Substitutions in a minibinder directed at a PEP-CTERM protein

The surface covered by the binder combined polar residues, suited to hydrogen bonding, with aliphatic and aromatic side chains presented by helices and loops. It belonged to a PEP-CTERM protein-sorting domain-containing protein from Pseudomonadota. All structures and binding outcomes described here were computed, and none had experimental support.

Target sequence: MTNFARFLTLLLAAAPMPAEATSFLFIRHAESTANAGTAATPQEVLDPPLTALGQQQALDLAKTLATYDVRAIYTSAYQRTKLTIAPTAAALGLAPVADARTNEWYFGDVKSVADLASLNGVIGQWAAGNTGARANLPNAESLDELAARVLPALQEIIDAHRNDSGTVVIVGHGAETGFVMPYFAKNVSAGFAFANPMRNTGIIQVDLVGGQPVVTNWQGIAVAVPEPATWTMMLVGFGMVAGAARYRRRRTMARIG

Starting binder sequence: MMSEEDEELEEERRQNKLFLKRFARFLKLSAKIESGTATEEEKKEFAELNVILIKFQIKNIIL

The 63-residue binder comprised two helices and a short tail. On its first helix, E12 lay against target R199, F23 against G121 and G124, and F26 against N120. On the second, N50, I54 and Q57 gathered around target N120, while I61 met target F179 and P197. The tail residues I62 and L63 hydrogen-bonded through their backbone to target R28, H29, N35, R80 and E104. Each step was compared with the baseline, the best design up to that point.

1. When L49S/L63K was applied to the binder, predicted binding went down. L49 had made no steady contact, whereas L63 had rested on target F107 and formed backbone hydrogen bonds to H29, R80 and E104. The variant could not be placed reliably. Lysine may have been unwelcome near the positive R80, but the two substitutions were not separated.

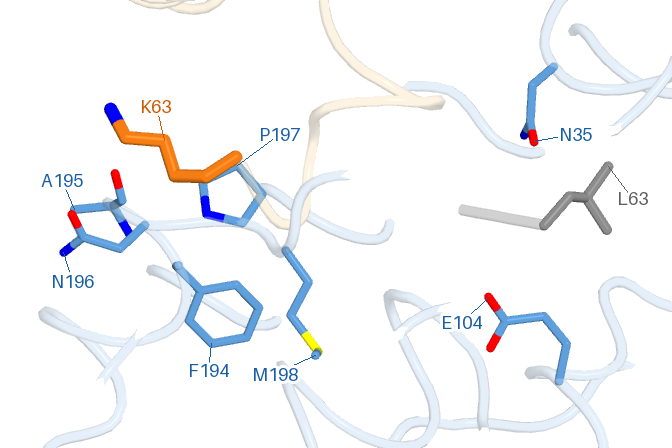
L63K overlaid on the baseline pose near target N35, E104 and P197, with the old side chain gray, the new one orange and target residues blue. Only one of the repeated predictions is pictured each time, with dashes for its possible hydrogen bonds; some don't hold up in repeat predictions, and the text doesn't count them.

2. V51T, within the second helix, had a roughly neutral influence on modelled binding and was not retained. V51 had no persistent target partner, which may explain why a more polar residue of similar shape mattered little, although the variant's position on the target was uncertain.

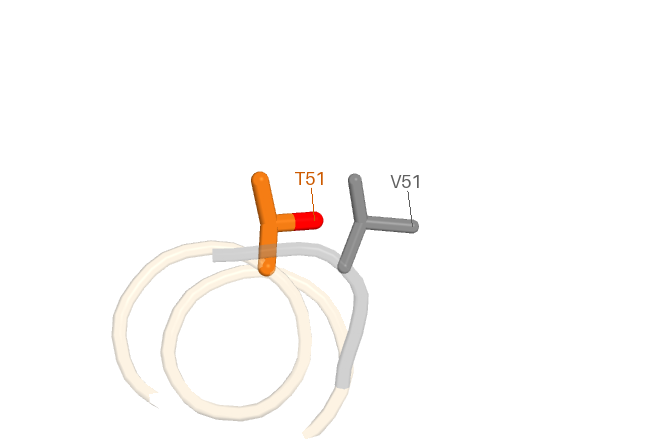
V51T, with no target residue near enough to be drawn.

3. The computed outcome of K59S/L63E was a loss of binding. K59 had only grazed target R28, N35 and N200, while L63 had been closely engaged. No dependable arrangement emerged. Glutamate would plausibly suit target F107 and the acidic E104 poorly, though K59S could also have contributed.

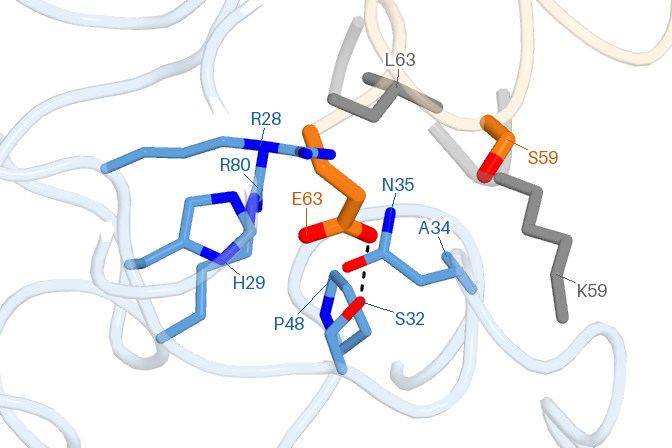
L63E and K59S near target R28, H29, N35 and R80.

4. The binder was altered by I62R/L63E, and its predicted grip was thereby loosened. I62 had lain against target W105 and F107, and L63 against F107. The new contacts could not be established, but charging both tail residues probably removed a hydrophobic match to these rings.

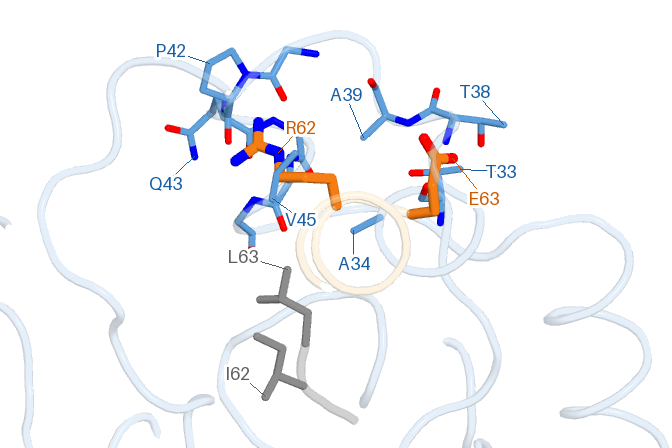
L63E and I62R overlaid on the baseline pose, with target A34, E44 and V45.

5. With I58D applied, expected binding fell. The backbone of I58 had hydrogen-bonded to target N35, and the variant had no well-defined placement. Aspartate could in principle make the same bond, so the cost more likely came from its charge or its weak tendency to form helices.

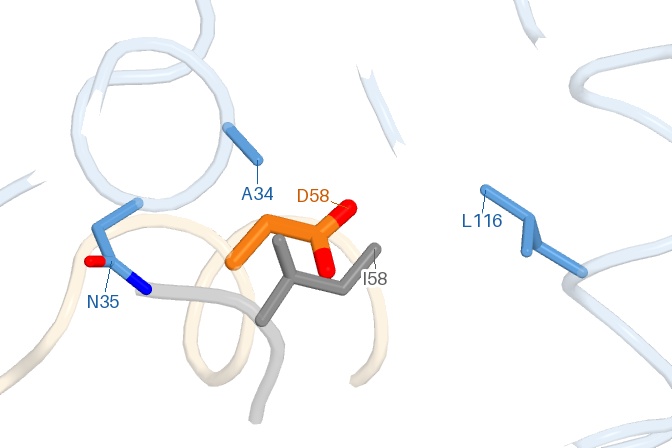
I58D overlaid on the baseline pose beside target A34, N35 and L116.

6. L53S/I62Y disfavored binding in the prediction. L53 had just brushed target N120, whereas I62 had sat against W105 and F107. Tyrosine may have been too bulky there, or serine may have weakened the helix; an uncertain model of the complex left both possibilities open.

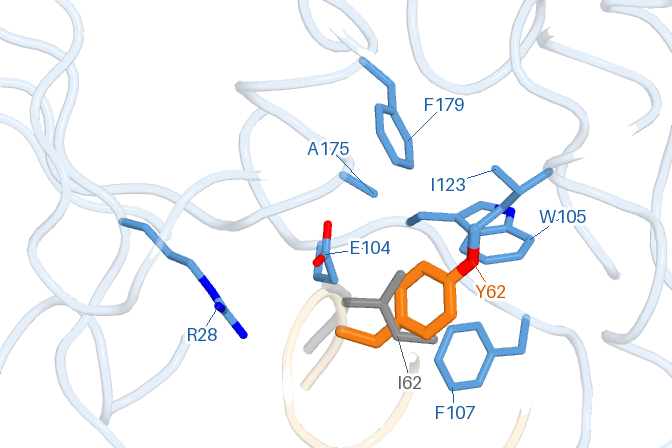
I62Y among target R28, W105, F107 and F179.

7. The outcome of L53R/I58V was a predicted loss of binding. Beforehand, L53 had lightly touched target N120 and I58 had bonded to N35; afterwards, the binder could not be located with confidence. Both substitutions reduced hydrophobic character, but neither could be blamed individually.

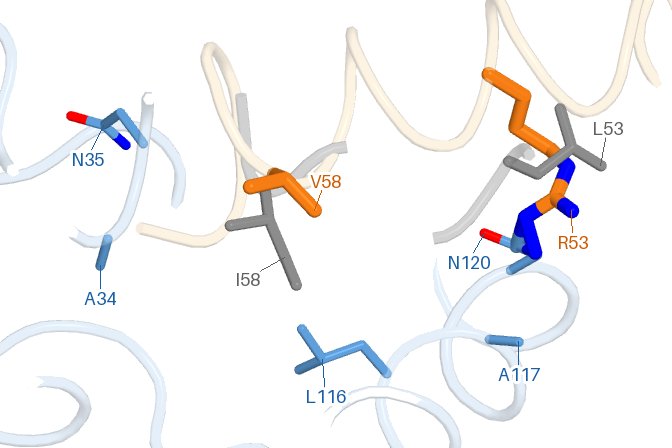
I58V and L53R with target N35, L116 and N120.

8. Alteration by F26P/I54V loosened the modelled grip. F26 had contacted target N120, and I54 had covered L116, A117, L119 and N120. The variant's contacts were unresolved. Proline could have disrupted the first helix, and valine offered less surface for packing.

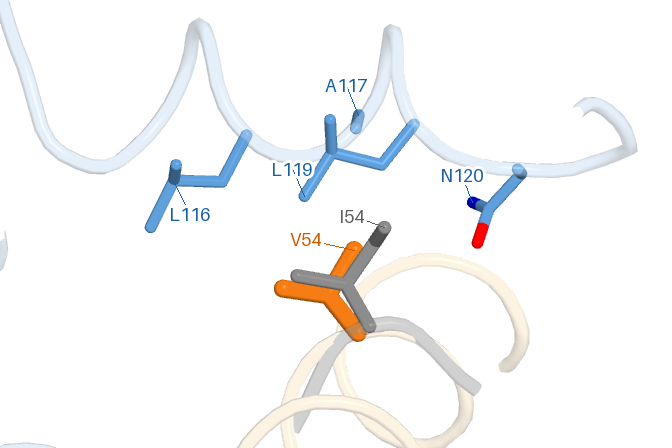
I54V beside target L116, A117, L119 and N120.

9. When L53K/L63I was introduced, computed binding declined, leaving the starting design as the baseline. Neither the light contact of residue 53 with target N120 nor the tail's interactions could be followed in the poorly defined complex. The added charge or the altered branching beside target F107 might have been responsible.

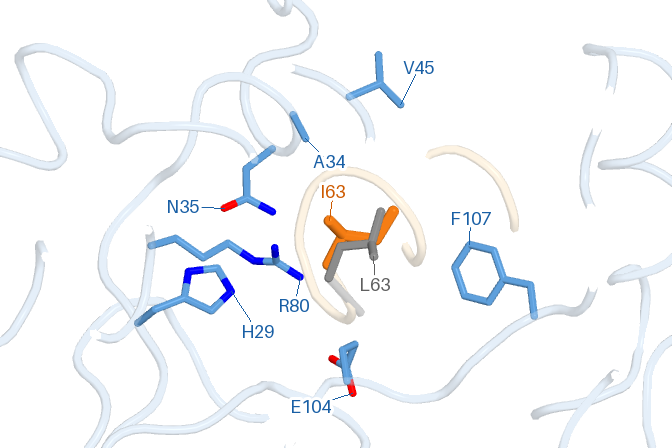
L63I among target H29, R80, E104 and F107.

10. Q57H, within the binding region, favored predicted binding and entered the baseline. Histidine preserved glutamine's hydrogen bond to target N120 and added packing against I123, suggesting that its ring served both polar and hydrophobic neighbors. Binder F23 also reached I123, and binder I62 reached L119, although the tail left target F107.

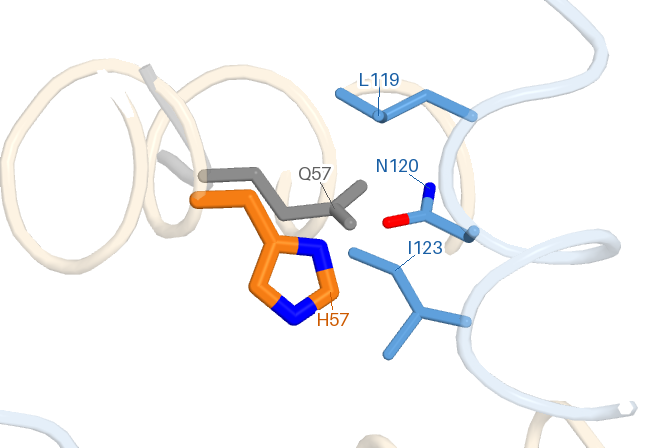
Q57H beside target L119, N120 and I123.

11. The outcome of L53N was a large loss of modelled binding. L53 had made only glancing contact with target N120, and the variant lacked a reliable placement, so the contacts did not explain the effect. Asparagine may have destabilized the binder's own helix.

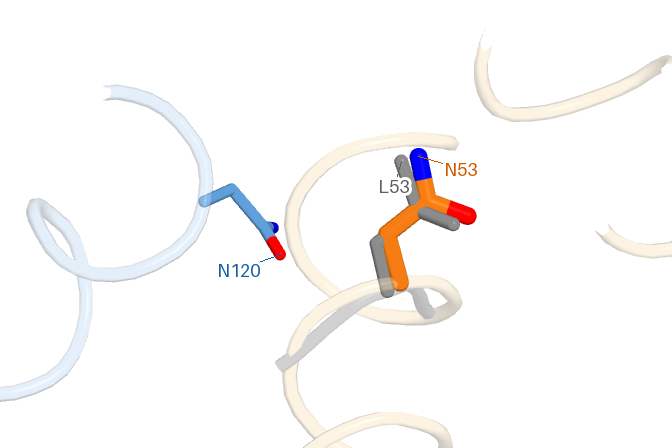
L53N beside target N120.

12. The binder was altered by F26A/N60K, which greatly loosened its predicted grip. F26 had covered target N120 and G121, and the backbone of N60 had bonded to target R28. No trustworthy complex resulted. Removal of the ring and repulsion between lysine and R28 were both plausible causes.

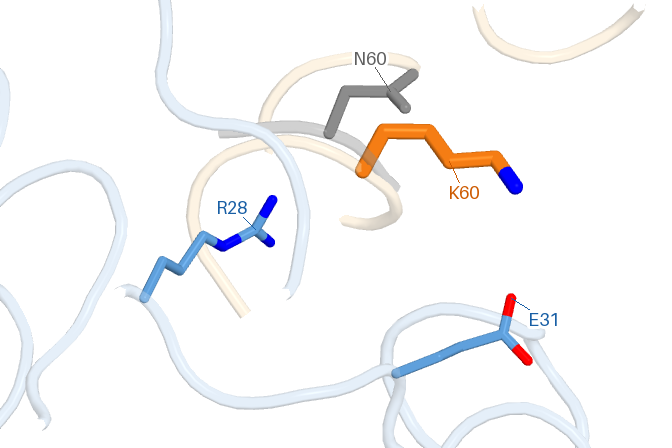
N60K near target R28 and E31.

13. When F26W was applied alone, predicted binding went down. Tryptophan met the same target residues, N120 and G121. Elsewhere, binder I54 and H57 gained contacts with N120, but N50, I58 and I61 lost interactions with target A117, N35 and P197, respectively. The larger ring apparently imposed an unfavorable trade.

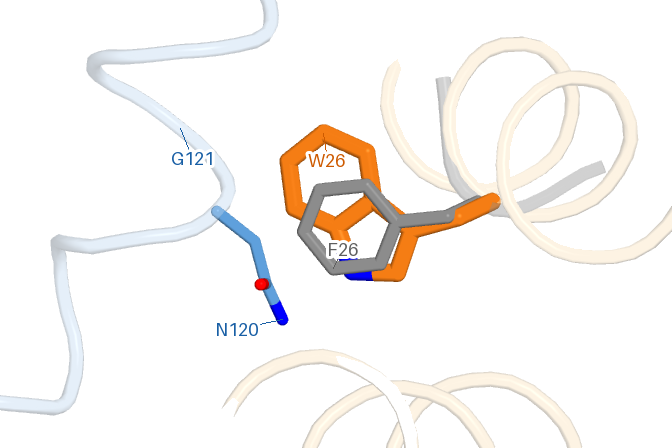
F26W against target N120 and G121.

14. A24W/F26N had an essentially neutral influence on computed binding, and the baseline stood. Position 24, previously without a steady partner, now grazed target A127, while N26 replaced ring packing with a hydrogen bond to target N120. New packing by binder L53 and H57 may have offset the loss of E12's contact with target R199 and of N50's bonds to N120.

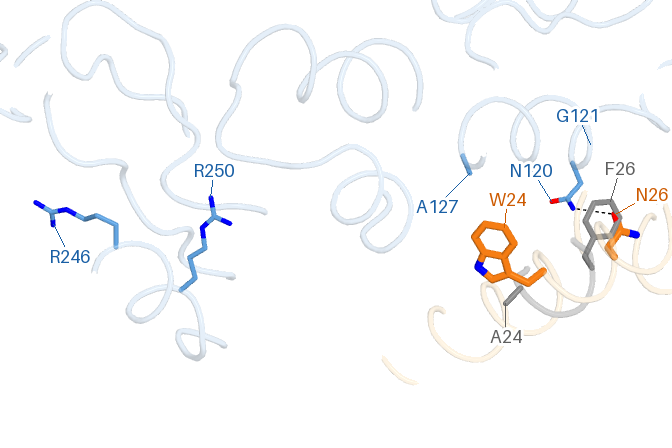
F26N and A24W with target N120, G121 and A127.

15. The outcome of F26W/I54L was a predicted gain in binding, and both substitutions were carried forward. The binder shifted, with W26 still on target N120 and G121. L54 kept the contact with target L119, gave up L116 and A117, and bonded through its backbone to N120, while binder I58 took up L116. Because F26W alone had been unfavorable, leucine appeared to supply the benefit, at least alongside W26.

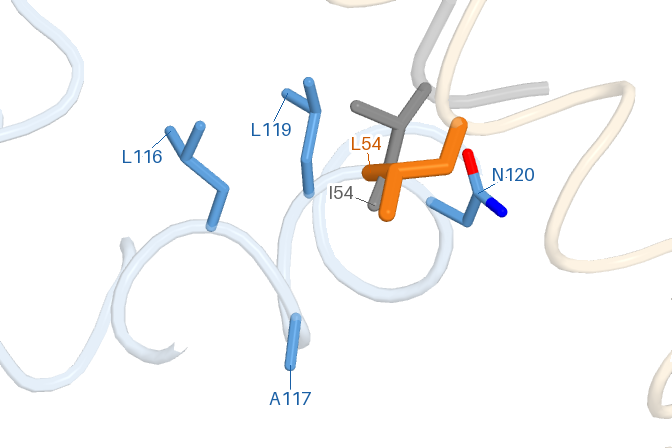
I54L beside target L116, A117, L119 and N120.

16. The reversion H57Q sharply loosened the modelled grip. Glutamine still touched target I123 but lost the contact with L119 and the hydrogen bond to N120. The binder moved, and its F56 and I58 left target P197 and L116, despite some new contacts elsewhere. Together with step 10, this suggested that the more rigid histidine helped to seat the helix.

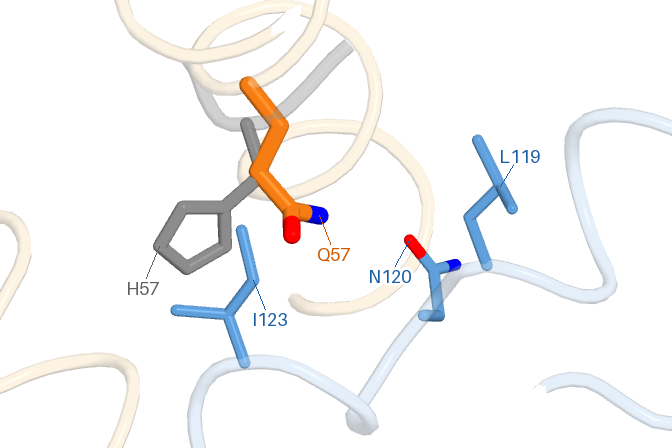
H57Q beside target L119, N120 and I123.

17. When L53V/I61F was applied, predicted binding went up, and the pair joined the baseline. V53 packed against target N120, which leucine had only skimmed. F61 kept target I123 and F179, exchanged W105 for F194 and P197, and formed a hydrogen bond between its backbone and that of A175. As the binder shifted, its F19 and L20 reached F194 and its N16 reached P197, while H57 lost its bond to N120. The ring plausibly filled this hydrophobic pocket better, although V53 may have shared the credit.

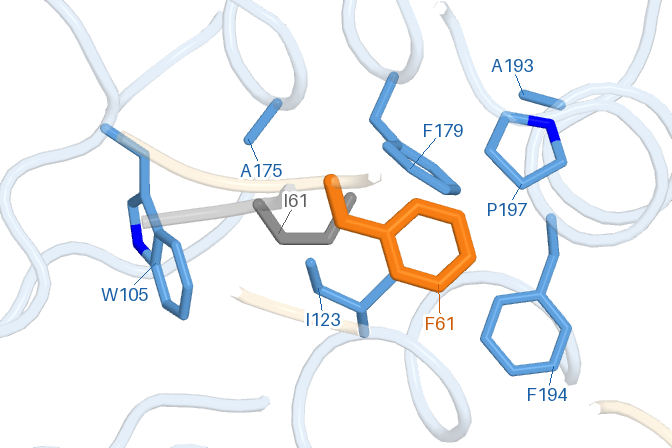
I61F among target W105, I123, F179, F194 and P197.

18. D6S/F61I disfavored modelled binding and was discarded. Position 6 had no steady target contact in either form. I61 regained target W105 but lost F194, P197 and the bond to A175, and binder F19 also left F194. This supported a role for the ring at position 61, although an indirect effect of D6S was not excluded.

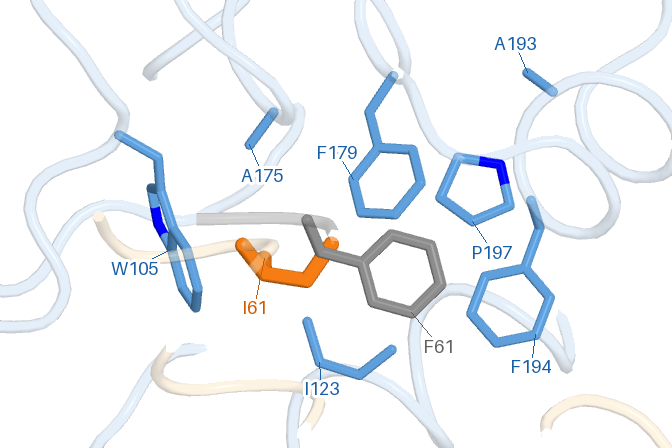
F61I among target W105, I123, F179, F194 and P197.

The best design came from step 17. It carried F26W/L53V/I54L/Q57H/I61F, had a confidently modelled interface, and was predicted to bind far better than the starting design.

Final binder sequence: MMSEEDEELEEERRQNKLFLKRFARWLKLSAKIESGTATEEEKKEFAELNVIVLKFHIKNFIL

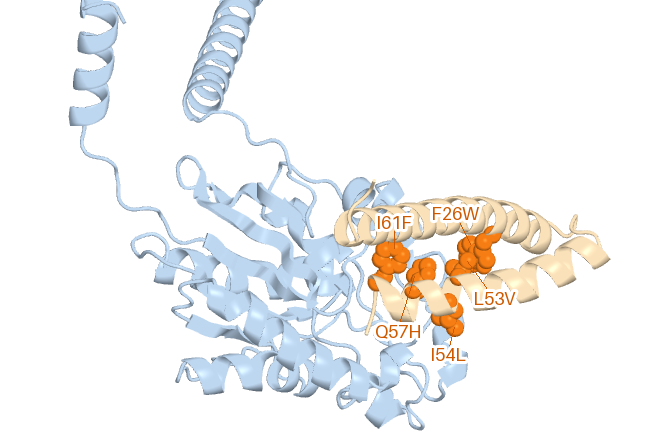
The final complex, with the target pale blue, the binder pale orange and side chains that differ from the start as orange spheres.

Overall, the predictions favored a binder whose second helix and tail carried most of the interface, supported by F19, L20 and F23 against target F194. The clearest preference was for histidine at binder position 57, against target I123. Leucine at 54, near target L116 and N120, and phenylalanine at 61, among target I123, F179, F194 and P197, were also favored, on evidence from paired substitutions. Position 53 fared best with an aliphatic residue, and tryptophan at 26 was accepted only alongside L54. The predictions also favored keeping the hydrophobic I58, I62 and L63, whose backbone bonded to the target patch of R28, H29, N35 and R80. They argued against asparagine at 53 and aspartate at 58 and, less conclusively because these were never tested singly, against charged tail residues, lysine at 60, and proline or alanine at 26.